# Minibinder designs against an Smr domain-containing protein from Agaricomycetes

Target sequence: MEELRVRRAEAILSAGRAWQKGNTKNKGGEVAMFYAEQARELQEQVRKEALVAARSRVEAKTVTTAVGTTVDLHGTTVAEAITIAKEVLTEHGATSAQPIKFITGRGNHSVNRVGVLAPAIKMALLEDGWNVSTFDAGIVVRGRAFGRP

Starting binder: NKEKSLKRIRKSIKKLKKKLEKGIPSNKEILKEIKEFVKDVKDFIKDSKDDDDGDKVGYIPFELAFDFLDLLVDYAVPEKIKDKLFKKFKKL

This is the structural model for those sequences.
């Protein structure tokens, strides 16, 4: 992780130097974009490693009982939460007897940083065909939505 | 001057962050924020032409562009929208 962030910073610096060496039209603009694309690739690798860490933290907090499974997504980015929620549902499914609750918020009130997480996850899961409802700490899935044979 | 232009770039990033925290905007609204950010970067470059601050003029716009990109990535903005940020940078 730290090595990737250092390499990304170096690519950004290289892009800046190429930009500065050029003049109006063909001054290192293409060279700068080459290094910028390299930095984007490195950021993607950083994001993938961060997702691995997020999965581990979420799994460690996941609780399964006779009445359902609780998945705590607090502290994840929106992108991480959507990815993890889809993976959990694809792997394990959800039923009325064994629903999955995704915990997205608590404590303060609805206006803080967690106010975006639940709606974003709900929209993404609805697009994948899940039956999603909300509650005060997050969302719950009890099965598939209509439209599947 | 370049300090005012730089403050506008940083303000544009904060504006995007606040919008994302309140509810992920439409792709159209995000594209509008991208256009405004790129315009602020263009203004910074113009304001910095007569001042040669070495590497700082070159890499500051790219560093801030990656701060902007990180917000888009964290909120699952589509790749096609993120690509437009850097396509517009290429034209600068």

All structures and binding effects here are model predictions, and experiments might show something different.

## Design 1: K90R

Binder K90, in helix 4, rested against target M33. The modeled change, K90R, appeared to leave binding about the same, so it was not kept. Arginine also lay against M33, probably because it offered a similar long, positively charged side chain.

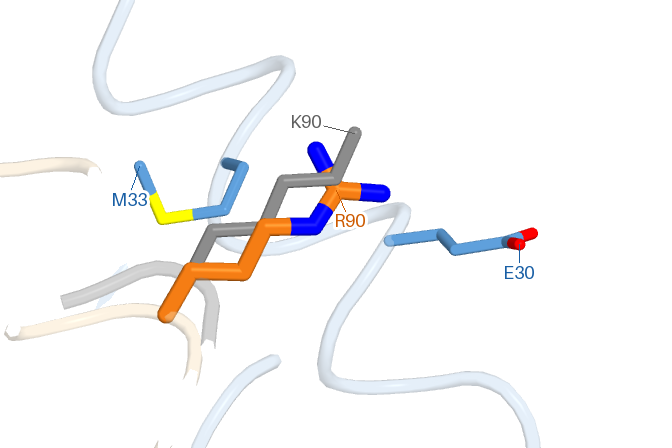
K90R near target E30 and M33, with the old side chain gray, the new one orange and target residues blue. Here and below, any dashes link polar atoms that lie close in one sampled model; a bond that most other predictions lack is treated as absent in the text.

## Design 2: Y75H

Binder Y75, in helix 3, contacted target V78 and V116. With Y75H, predicted affinity fell, and the baseline stayed. Histidine kept V78 but lost V116, while binder I24 shifted from target V116 to A120. The smaller, more polar ring probably covered this hydrophobic patch less well.

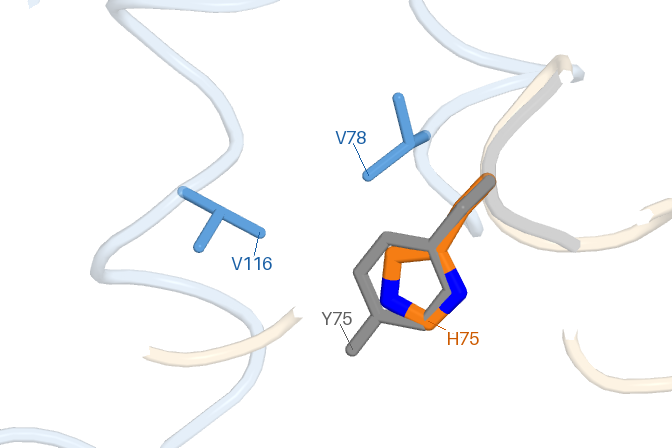
Y75H beside target V78 and V116.

## Design 3: I45P, Y59R, F66Y and A76Y

Binder I45 touched target W19, Y59 touched L13, and A76 touched A79, while F66 lay across target R8, I12, A36, A39 and R40. Carrying all four changes, the binder was predicted to bind far worse than the baseline and was dropped. It had no reliable placement on the target. Proline may have disrupted helix 2, or the larger side chains may have crowded the interface, but no single change could be blamed.

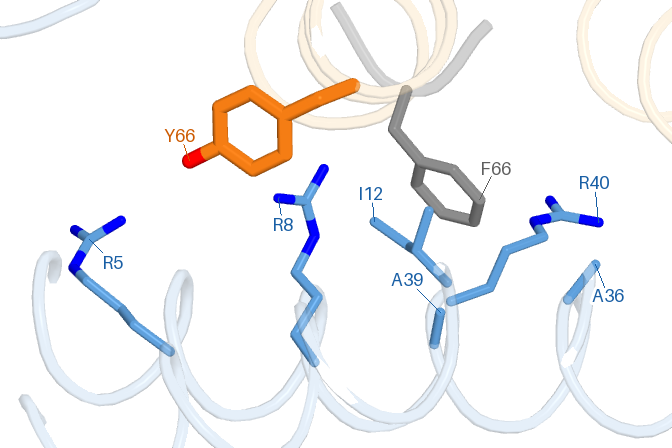
F66Y overlaid on the baseline pose, near target R8, I12, A36, A39 and R40.

## Design 4: D70E

Binder D70, in helix 3, formed a salt bridge with target R8. The computed effect of D70E was better target engagement, and this design became the baseline. Glutamate kept the charge with a longer reach, yet it only grazed target Q43 and no longer paired with R8. The contacts did not explain the gain.

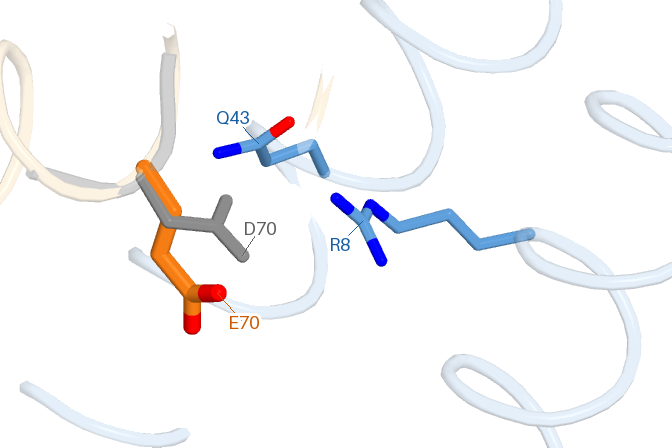
D70E with target R8 and Q43.

## Design 5: Y75K

Binder Y75 had rested on target V78 and V116. Y75K was modeled next and appeared to impair binding severely, so it was discarded. The binder could not be placed with confidence. A flexible, charged chain was probably a poor substitute for a ring against valines.

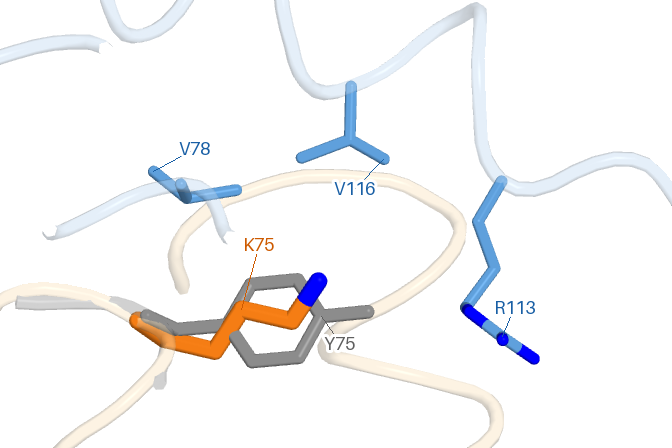
Y75K superimposed on the baseline pose, near target V78, R113 and V116.

## Design 6: L20K, I24L, Y59M and Y75H

Binder L20, in helix 1, brushed target V116, which loop residue I24 and Y75 also contacted. Binder Y59 lay on target L13. With these four changes, predicted affinity fell sharply, and the baseline stood. No dependable pose emerged. Y75H alone had been less harmful on the starting binder, so the other changes probably added to the damage.

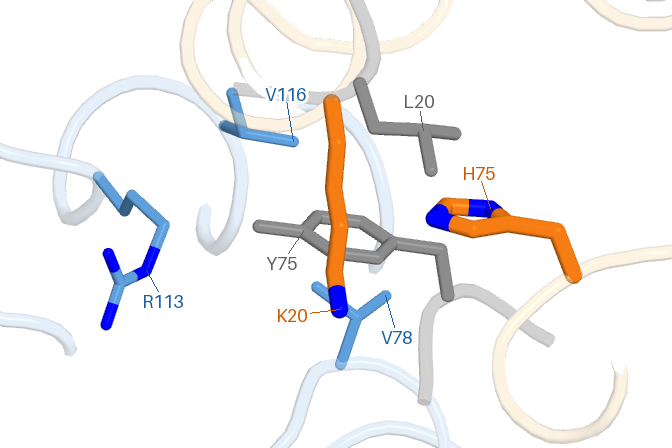
Y75H and L20K overlaid on the baseline pose, near target V78, R113 and V116.

## Design 7: F86Y

Binder F86, in helix 4, leaned on target R40. Carrying F86Y, the binder was greatly impaired in predicted binding and was set aside. Tyrosine kept R40 and gained packing and a hydrogen bond with target E37. However, binder E79 lost its salt bridge to target R40, and binder L92 left target W19. Accommodating the hydroxyl may have shifted the helix at a cost the new bond could not repay.

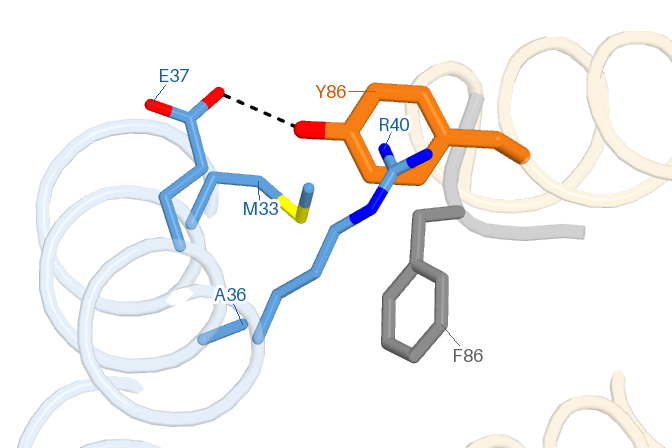
F86Y among target M33, A36, E37 and R40.

## Design 8: K90M

Binder K90 lay against target M33. The computed effect of K90M was improved engagement, and it joined D70E in the baseline. Methionine contacted target A32, M33 and A36. Binder F86 gained target M33, A36 and E37, while binder F66 gave up A36. An uncharged, flexible side chain probably suited this nonpolar surface and let helix 4 settle against it.

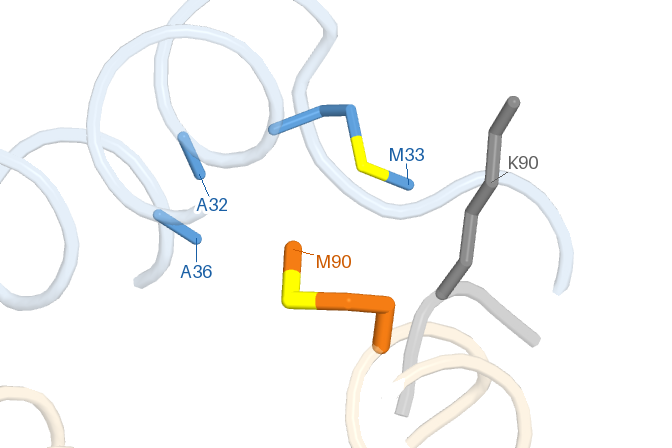
K90M against target A32, M33 and A36.

## Design 9: K82Q

Binder K82, in helix 4, made only glancing contact with target R40. When modeled, K82Q appeared to leave binding essentially unaffected and was not retained. Glutamine stayed just as peripheral. Binder E79 lost its salt bridge to R40, suggesting that this loss alone did not account for the F86Y result.

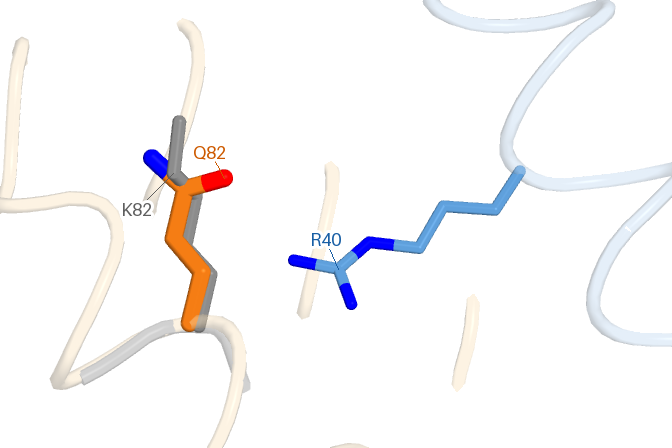
K82Q near target R40.

## Design 10: D74N

Binder D74, at the end of helix 3, touched target T77 and made backbone-to-backbone hydrogen bonds with V78 and A79. With D74N, predicted affinity dropped steeply, and the change was rejected. The binding position became uncertain. Asparagine is about the same size and could make the same backbone bonds, so the charge probably mattered. Target V78 and A79 lie at the start of a helix, where a nearby carboxylate is often favorable.

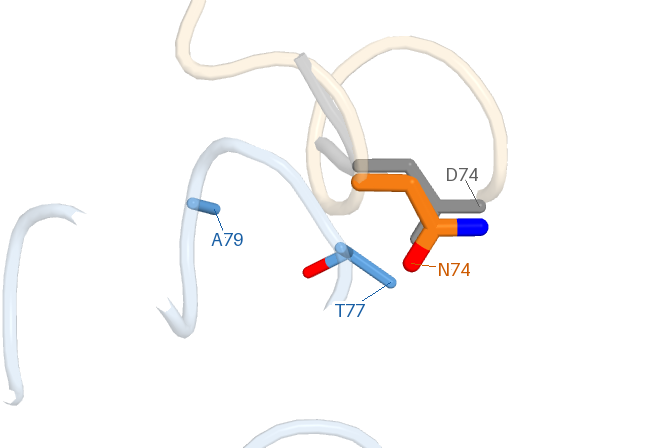
D74N superimposed on the baseline pose, beside target T77 and A79.

## Design 11: E21D

Binder E21, in helix 1, contacted target N112. Carrying E21D, the binder was about level with the baseline in predicted binding, so E21 stayed. The shorter acid only skimmed target V114 and V116, and binder L69 lost target Q43. Neither former contact seemed essential.

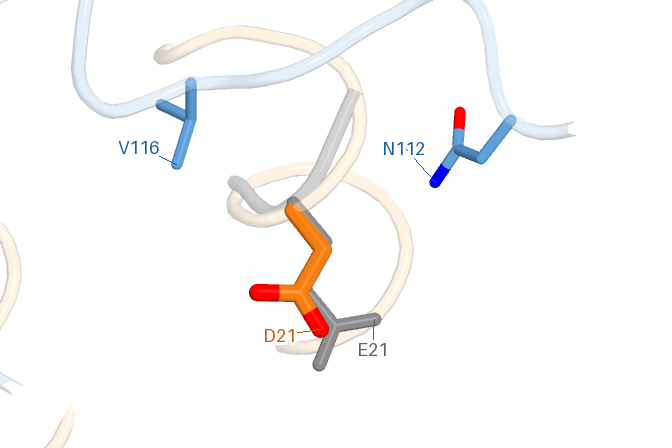
E21D near target N112 and V116.

## Design 12: D55E

Binder D55, in helix 3, lightly touched target Q20. Computed engagement with D55E was comparable to the baseline, which was retained. E55 formed a hydrogen bond to Q20 involving the backbone. Such a bond need not depend on side-chain length, which may explain why either acid served.

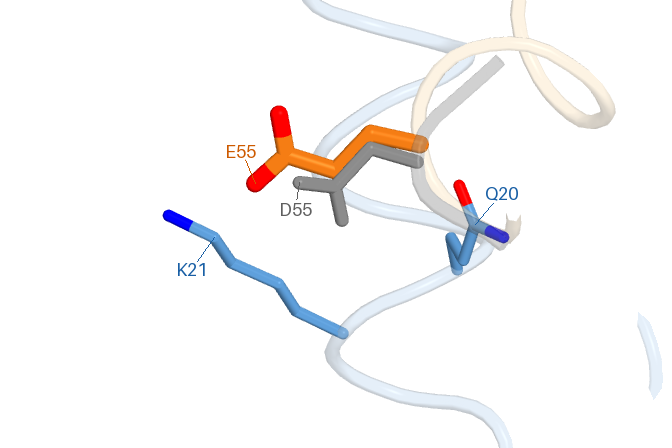
D55E near target Q20 and K21.

## Design 13: Y75D

The ring of binder Y75 sat beside target V78. The modeled change, Y75D, appeared to weaken binding greatly and was not kept. No trustworthy pose was found. Histidine, lysine and aspartate had all done worse than tyrosine, suggesting a need for a large, mostly nonpolar surface here.

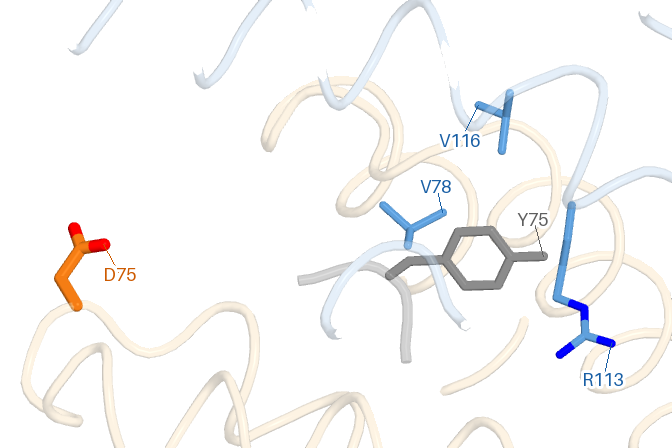
Y75D overlaid on the baseline pose, near target V78, R113 and V116.

## Design 14: K49R, D55R, V57D and Y75K

Binder K49, in helix 2, had no consistent target contact. Binder D55 and V57 grazed target Q20, and Y75 lay by target V78. With all four changes, predicted affinity fell drastically, and the baseline remained. The placement was again unreliable. Y75K had done this alone, so little could be learned about the other changes.

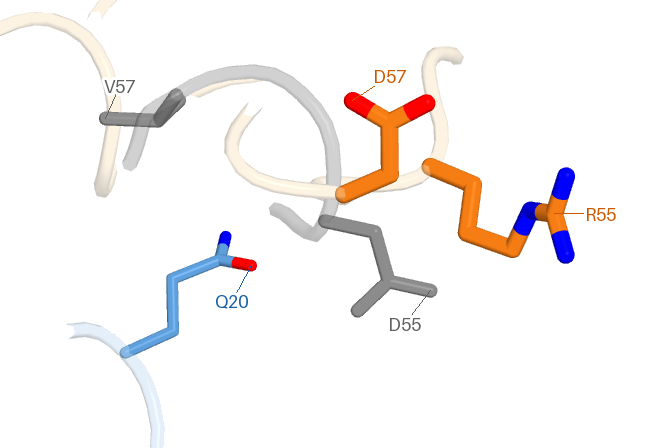
D55R and V57D superimposed on the baseline pose, near target Q20.

## Design 15: Y59N

Binder Y59, in helix 3, packed against target L13. Carrying Y59N, the binder was weaker than the baseline in predicted binding and was dropped. Asparagine still reached L13, but a small polar amide probably covered the leucine less effectively than a ring.

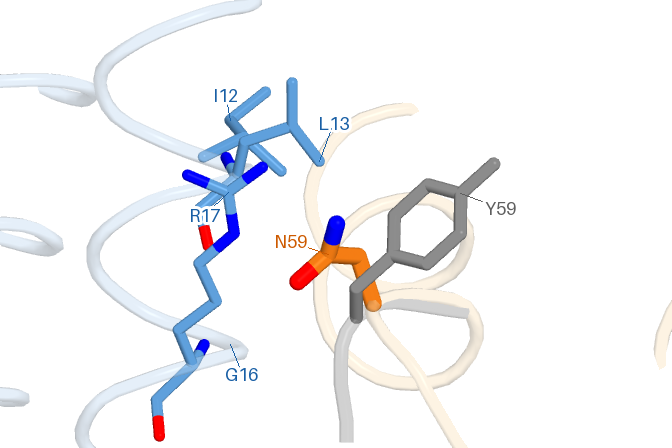
Y59N near target I12, L13, G16 and R17.

## Design 16: I24H, I45W, F66Q and E79Y

Binder I24 brushed target V78, V116 and A120, and I45 rested on target W19. Binder F66 contacted target I12, A39 and R40, and E79 formed a salt bridge with R40. The computed effect of the four changes was greatly reduced engagement, and none was kept.

The binder adopted a different pose. Its W45 lay on target K21 and G22, and its Q66 on I12 and L13. Binder H24 skimmed target V116 and A120, while Y79 had no lasting partner. Altering hydrophobic anchors and a charge pair together probably unseated it, though the contributions could not be separated.

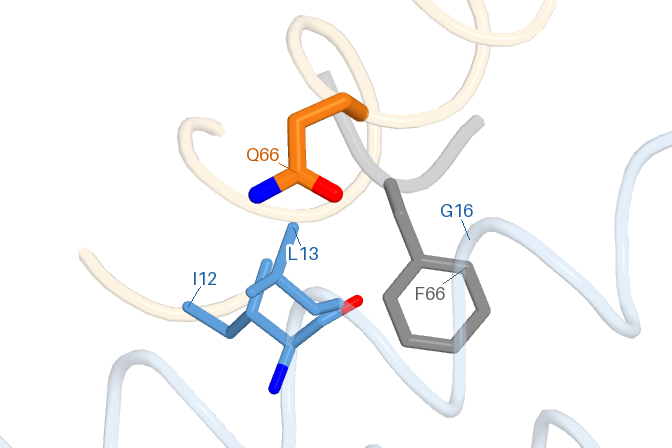
F66Q near target I12, L13 and G16, with the earlier binder overlaid on this design's pose.

## Design 17: M90F

Binder M90 lay across target A32, M33 and A36. In the model, M90F appeared to impair binding severely, so methionine stayed. Phenylalanine touched the same residues. Binder L69 lost target Q43, but that had been tolerated with E21D, so the contacts left the drop unexplained. A rigid, bulky ring may have fitted less well than a flexible chain.

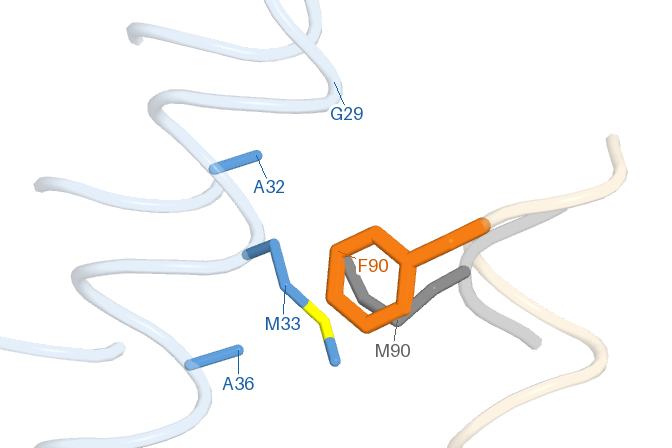
M90F against target G29, A32, M33 and A36.

## Design 18: I24V, E63K, V73Q and I81V

Binder I24 grazed target V78, V116 and A120. In helix 3, binder E63 brushed target I12 and V73 leaned on target R47, while I81 in helix 4 had no persistent contact. With these changes, predicted affinity rose, and all four were kept.

Binder V24 now skimmed only target V116. Binder K63, Q73 and V81 had the same contacts, or lack of them, as their predecessors. Elsewhere, binder Y59 gained target I12, F66 regained A36, and E70 formed a salt bridge with R8, while L69 lost Q43. Helix 3 may have seated better, but no single change could be credited.

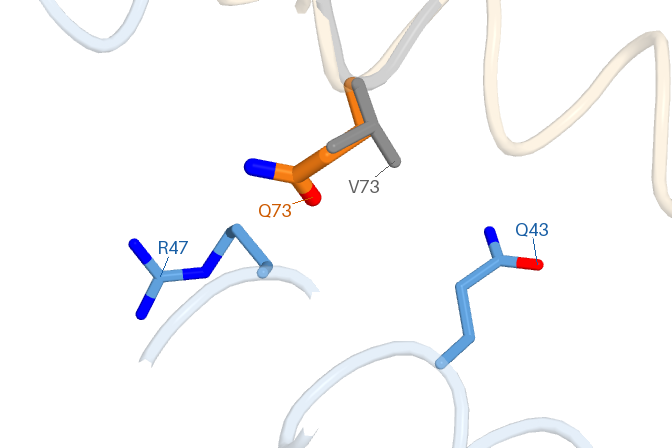
V73Q near target Q43 and R47.

## The final design

Design 18 was the best overall, carrying I24V, E63K, D70E, V73Q, I81V and K90M. Its predicted binding was far better than that of the starting binder, and its interface was modeled with confidence.

Final sequence: NKEKSLKRIRKSIKKLKKKLEKGVPSNKEILKEIKEFVKDVKDFIKDSKDDDDGDKVGYIPFKLAFDFLELLQDYAVPEKVKDKLFKKFMKL

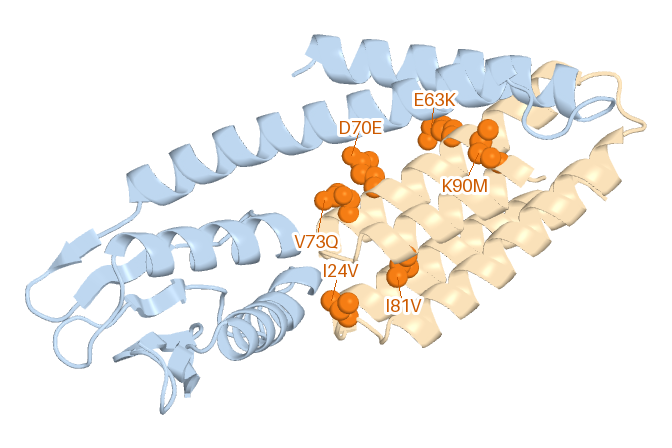
The final complex, with the target pale blue, the binder pale orange and side chains that differ from the start as orange spheres.

## What this target wants from a binder

The predictions favored an interface carried mainly by binder helices 3 and 4, with aromatic side chains covering nonpolar target surfaces. Binder Y59 lay on target I12 and L13, Y75 on V78, and F86 on M33, A36, E37 and R40. Binder position 90 did best with flexible, uncharged methionine against target A32, M33 and A36. Other packing came from binder F62 on target A15, G16 and W19, F66 on I12, A36, A39 and R40, and I45 on W19, though none of these was varied alone.

Among polar positions, the predictions favored aspartate at binder 74, by the backbone of target V78 and A79, and glutamate at binder 70, near target R8. Binder E79 and D83 paired with target R40, and binder G54 and G58 hydrogen-bonded to target Q20 through their backbones. Binder positions 21, 55 and 82 tolerated the modest changes tried.

The predictions disfavored smaller polar or charged replacements for binder Y75, asparagine at 59 or 74, an added hydroxyl at 86 and phenylalanine at 90.